Side-chain recognition between a minibinder and an ArsR/SmtB transcription factor

The target was an ArsR/SmtB family transcription factor from Solirubrobacterales.

Target sequence: MDEHGELLHIDQPAATRIRQAGLATADAERVAGVLKGLADPTRLNLALALRDGQELCVCDLSWIARRSQNLVSHHMKVLRTEGLVTARKDGKMTMFKLTPTGHALVTIAGHLADRSHS

Starting binder sequence: NPPPYSKEEIEELIELAAKVIKEAQKAAPDEGEPMSPSELDALIAAIWFILIAFGVKVEYVDFREKIKELLQ

Modelled complex:
């Protein structure tokens, strides 16, 4: 601390660079939401299934993930709330597909996960 | 743990990120609404956080600048 109480013991160049690179609050909230949407192993695998199958119903997702339809429906609501999937009615079924944002994030995550097993 | 990402691997990841972002920007009307500027910034940042979580060593400012360059 300098003689006037300035932030002398903080690395000013590094702190200034970090401050200038920071996300706006609204962007940070958006980022946190989408990351929270994918921060579950089952939800991530369901999202990967949607990337591969393009559009799937709860029954397809339940079979693929080996989870109950009630649990899958819950996860689809979380993904939908965070803007990662959309739903449409197809007769008696609800069909889910990734949003453009969801597809982008899942593609990157899948690529990185594949590299981890190489 | 996988080995650290090489400079070439990081460049390939940045190119892949730019590709998937560009595809998301080009969403047709029947695939959803066009991406707003703030949605684009959030997507860029979200991808960066995923990269960091996997151990990719790239500064956010450098990543963001390179992505925006590739989107032109």

All structures and outcomes described here were computed by structure prediction, and none has been tested experimentally.

The first candidate, Asp41→Asn in the binder's second helix, was predicted to improve binding over the starting design. The aspartate had sat close to the target's Asp27, placing two negative charges together, whereas the asparagine only grazed that residue. Asparagine keeps nearly the same shape without the charge, so the gain probably came from relieving repulsion. This candidate became the incumbent, the best design so far and the basis for subsequent mutations.

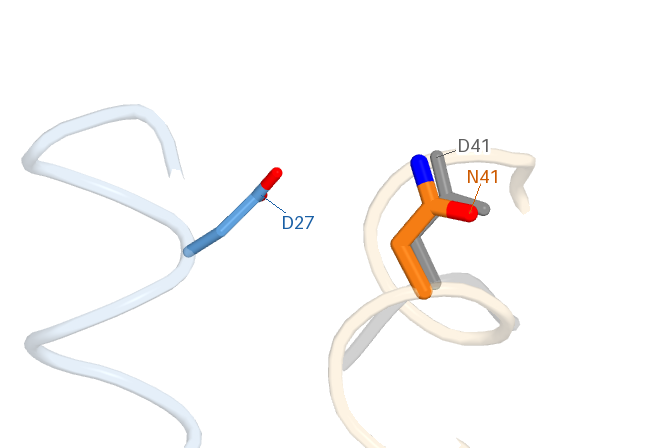
Asp41→Asn beside the target's Asp27, with the old side chain in gray, the new one in orange and target residues in blue. These views use one predicted model apiece and draw its polar contacts as dashes; only those that persist from model to model count as bonds in the text.

Ile47→Glu, also in the second helix, was predicted to impair binding severely. The isoleucine had rested against the target's Ile108. With glutamate, the complex could not be modelled reliably, leaving the new contacts unknown. A likely explanation is that a carboxylate would have to shed its water in a hydrophobic region with no partner to compensate. Ile47 was retained.

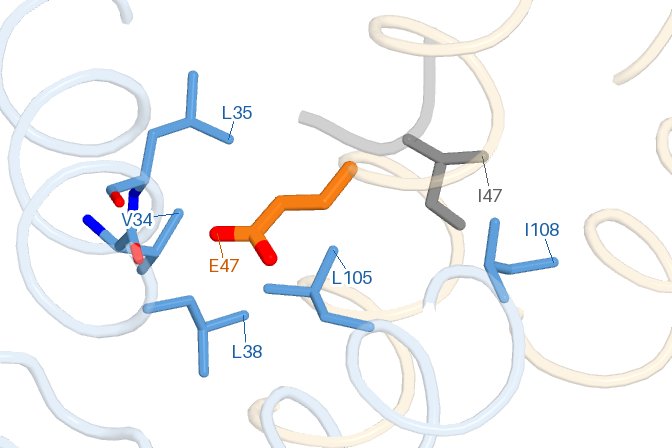
Ile47→Glu superimposed on the earlier design's pose, with the target's Val34, Leu35, Leu38, Leu105 and Ile108.

In the first helix, Leu16→Ser underperformed the incumbent in silico. Leucine had lain against the target's Ile108 and His111, which the short, polar serine scarcely reached. The binder's Tyr5 also lost its contact with the target's Leu112. The loss of nonpolar packing plausibly accounted for the result, and leucine stayed.

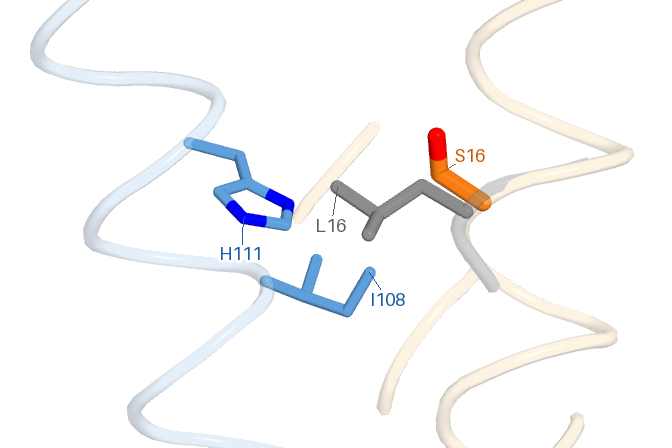
Leu16→Ser with the target's Ile108 and His111.

Val61→Ser, in the third helix, left predicted binding essentially unchanged. In the incumbent of the time, the valine only brushed the target's Ala21, and serine made no persistent contact at all. There was apparently little to lose at this position in that design. The mutation was not carried forward.

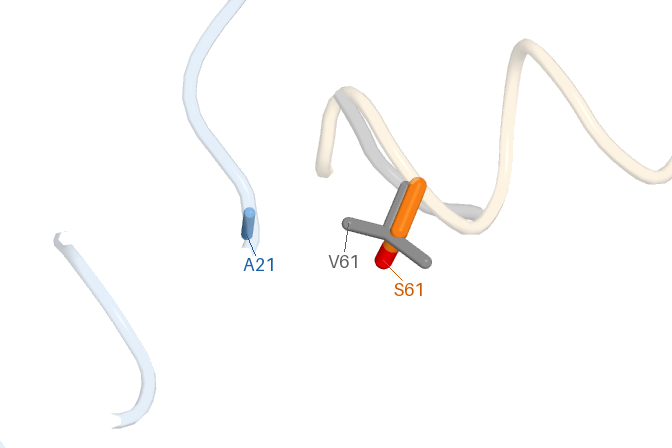
Val61→Ser near the target's Ala21.

With Ala42→Val in the second helix, the candidate outperformed the incumbent in silico. Alanine had contacted only the target's Arg30, while valine also reached Asp27 and Val31. Farther away, the binder's Tyr60 settled against the target's Ala21. The two added methyl groups seem to have filled spare room, a reminder that even charged residues offer carbon atoms to pack against. The new incumbent carried Asp41→Asn + Ala42→Val.

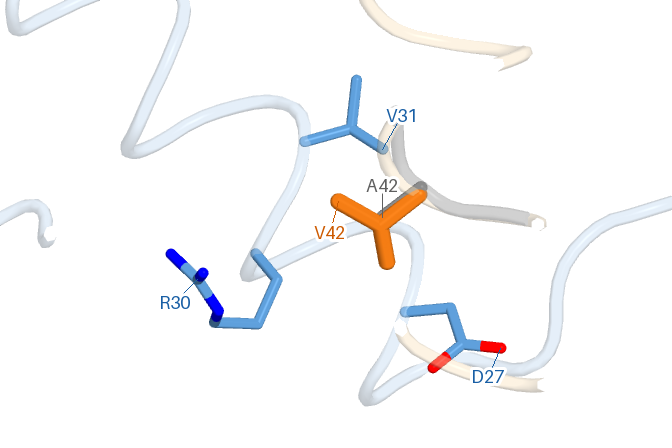
Ala42→Val with the target's Asp27, Arg30 and Val31.

Val20→Glu, in the first helix, performed about as well as the incumbent in silico. Valine had touched the target's Ala104, Thr107 and Ile108, and glutamate kept the first two. The binder's Ile50 also lost contact with the target's Leu35. Perhaps the glutamate could pack with its methylene groups while turning its charge toward solvent. With no advantage predicted, valine remained.

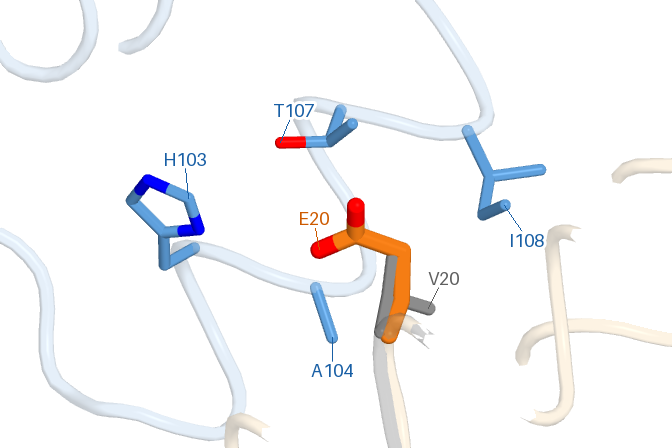
Val20→Glu with the target's His103, Ala104, Thr107 and Ile108.

Ala28→Gly made no appreciable difference to predicted binding and was set aside. Both residues, late in the first helix, merely skimmed the target's Pro100, suggesting that the alanine's methyl group contributed little. Glycine generally destabilizes helices, but no such penalty was evident here.

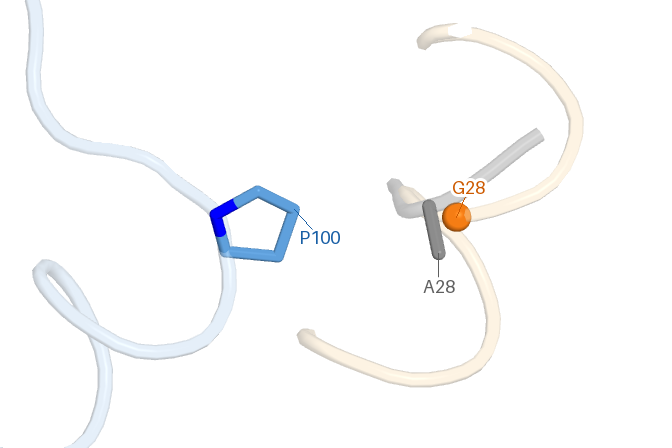
Ala28→Gly near the target's Pro100.

Predicted binding was impaired by Ala17→Gln, another mutation in the first helix. Glutamine made fuller contact with the target's Ile108 than alanine, which had hardly met it. However, the binder's Tyr5 lost the target's Leu112, its Leu16 lost Ile108, and its Val20 lost Thr107. The longer side chain may have wedged the helix away from its seat, gaining a local contact at its neighbors' expense. Alanine was kept.

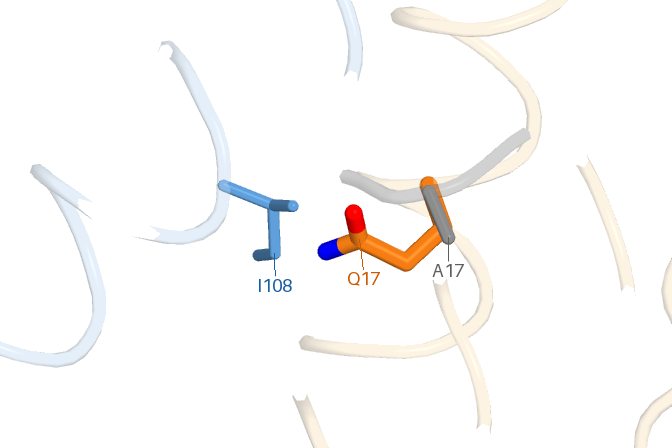
Ala17→Gln beside the target's Ile108.

Leu51→Phe, in the second helix, roughly matched the incumbent in silico. The ring preserved leucine's contact with the target's Leu112 and extended to Ile108. Meanwhile the binder's Val20 parted from the target's Thr107, and its Ile50 from Leu35. The nonpolar surface appeared to accept a larger hydrophobe, with gains and losses possibly cancelling. The incumbent stood.

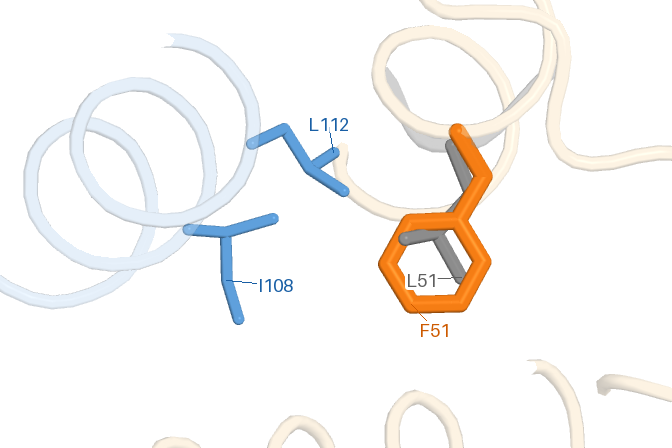
Leu51→Phe with the target's Ile108 and Leu112.

Asp30→Glu, at the end of the binder's first helix, had no clear effect on predicted binding. Neither side chain maintained contact with the target, so lengthening it while keeping the charge presumably changed nothing the target could sense. It was not adopted.

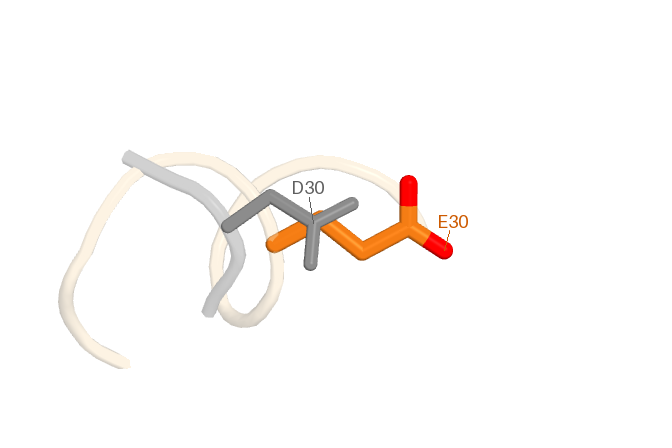
Asp30→Glu, with no target residue close enough to be drawn.

The candidate bearing Glu9→Gln in the first helix was likewise level with the incumbent in silico. Glutamate had formed a salt bridge with the target's Arg115, and neutral glutamine retained only a glancing contact. Salt bridges exposed to water often contribute little net stability, which may explain why this one was dispensable. Glu9 stayed in place.

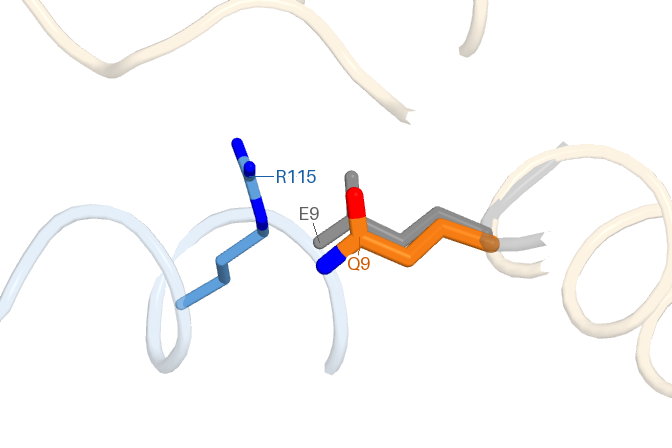
Glu9→Gln beside the target's Arg115.

Ala28→Ser was predicted neither to improve nor to impair binding. The faint contact with the target's Pro100 disappeared, and the binder's Glu31 lost both its salt bridge to the target's Lys97 and its contact with Pro100. Together with the glycine result, this suggested that the end of the first helix tolerated small changes. Alanine was again retained.

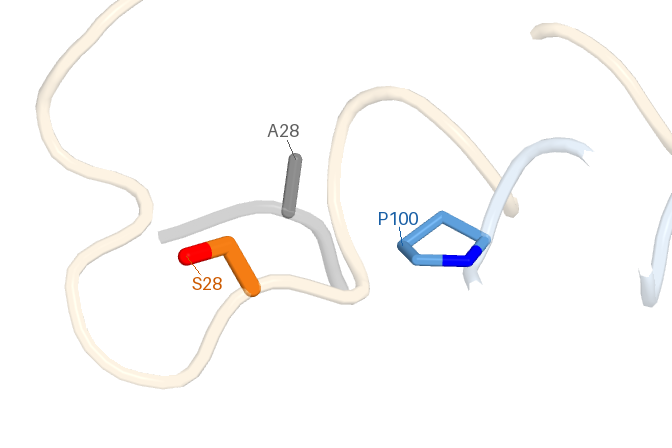
Ala28→Ser near the target's Pro100.

In the third helix, Tyr60→Phe gave about the same predicted binding as the incumbent. Tyrosine had leaned on the target's Ala21, whereas phenylalanine lightly touched Ala21 and Leu23. Neither the hydroxyl group nor the closer packing seemed essential, and the mutation was dropped.

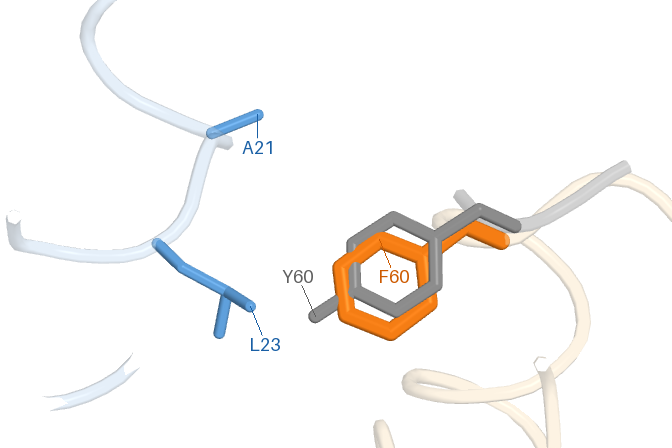
Tyr60→Phe with the target's Ala21 and Leu23.

Tyr5→Phe, in the binder's N-terminal loop, also held even in silico. Both rings lay against the target's Leu112 and Arg115, implying that the ring did the packing without needing the hydroxyl. The binder's Pro4 gained a backbone hydrogen bond to the target's Arg115, while its Glu31 lost the salt bridge to Lys97 and its Phe54 lost contact with Ala113. Tyrosine was kept.

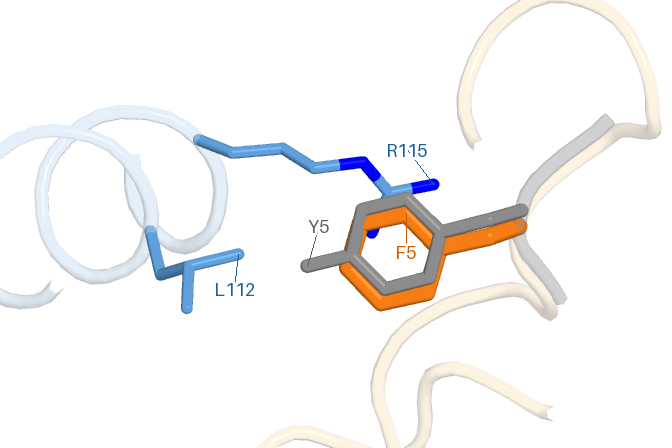
Tyr5→Phe with the target's Leu112 and Arg115.

Val42→Tyr, in the second helix, underperformed in silico. Tyrosine kept valine's contacts with the target's Arg30 and Val31, gave up Asp27, and reached Val34 and Thr101. The binder's Tyr60 lost the contact with the target's Ala21 that had appeared with valine. Since valine bettered both alanine and tyrosine, the site seemed to suit intermediate bulk, with a large ring perhaps shifting the binder's seating. Val42 remained.

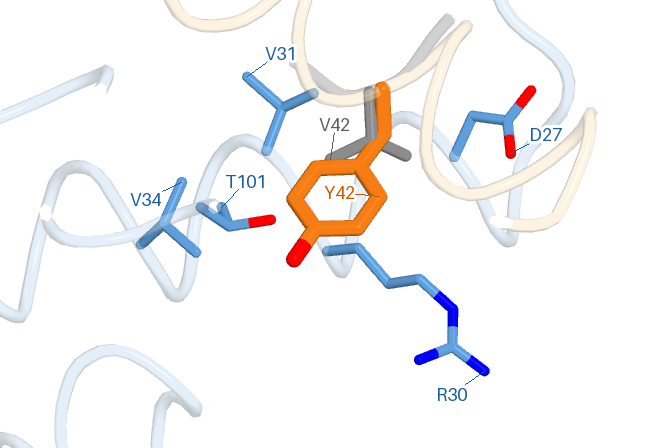
Val42→Tyr with the target's Asp27, Arg30, Val31, Val34 and Thr101.

Met35→His, in the loop between the first two helices, was predicted to leave binding much as it was. Methionine had just reached the target's Thr101, and histidine made no lasting contact. The binder's Glu39 gained a salt bridge to the target's Arg30 and a hydrogen bond to Thr101, but its Glu31 lost Lys97 and Pro100, and its Leu43 lost Ala104. These changes may have offset one another, and the mutation was not kept.

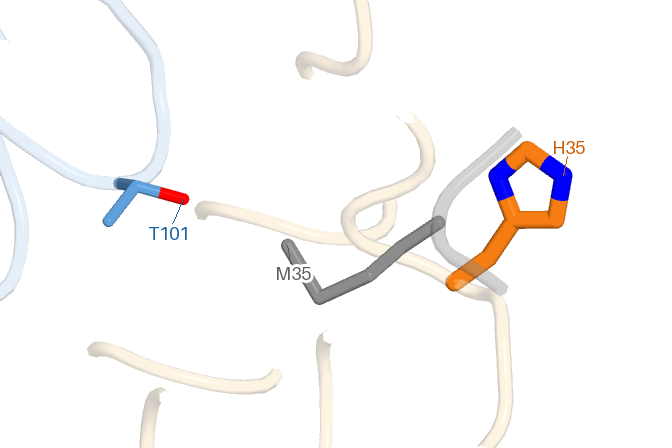
Met35→His near the target's Thr101.

The best design overall was therefore Asp41→Asn + Ala42→Val, which outperformed the starting design in silico by a wide margin and had a confidently predicted interface.

Final binder sequence: NPPPYSKEEIEELIELAAKVIKEAQKAAPDEGEPMSPSELNVLIAAIWFILIAFGVKVEYVDFREKIKELLQ

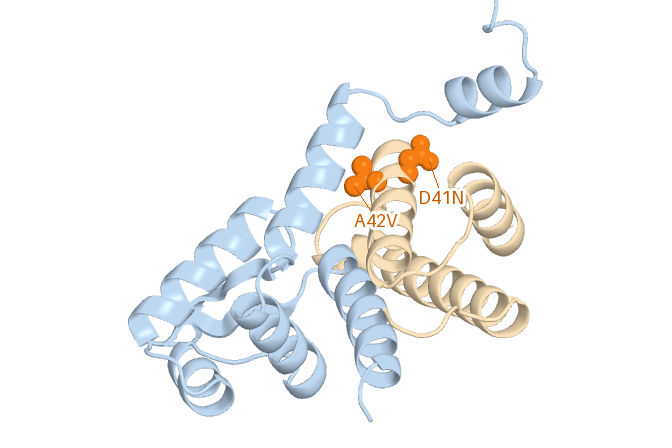
The final complex, with the target in pale blue, the binder in pale orange, and the side chains that differ from the start, Asn41 and Val42, as orange spheres.

For this target, the predictions favored a hydrophobic core supplied by the binder's first two helices. Ile47 against the target's Ile108, and Leu16 against Ile108 and His111, had the clearest support as positions needing substantial nonpolar side chains. The binder's Leu13, Leu43, Ala46, Phe49, Ile50 and Phe54 extended this surface across the target's Val31, Leu35 and the helix from Ala104 to Ala113, although they were never varied. Leucine or phenylalanine served at binder position 51, and either tyrosine or phenylalanine at position 5.

Near the target's Asp27, Arg30 and Val31, the predictions favored a neutral residue at binder position 41 and a compact, branched hydrophobe at 42, while position 17 did better with small alanine than with glutamine. Binder positions 9, 20, 28, 30, 35, 60 and 61 tolerated the mutations tried. The salt bridges to the target's Arg115 and Lys97 appeared optional, and those from the binder's Asp62 and Glu65 to the target's Arg17 in the final model went untested. The predictions argued against burying a charge at position 47, putting a small polar residue at 16, placing an acid beside the target's Asp27, and adding bulk that gains local contacts while disturbing the packing elsewhere.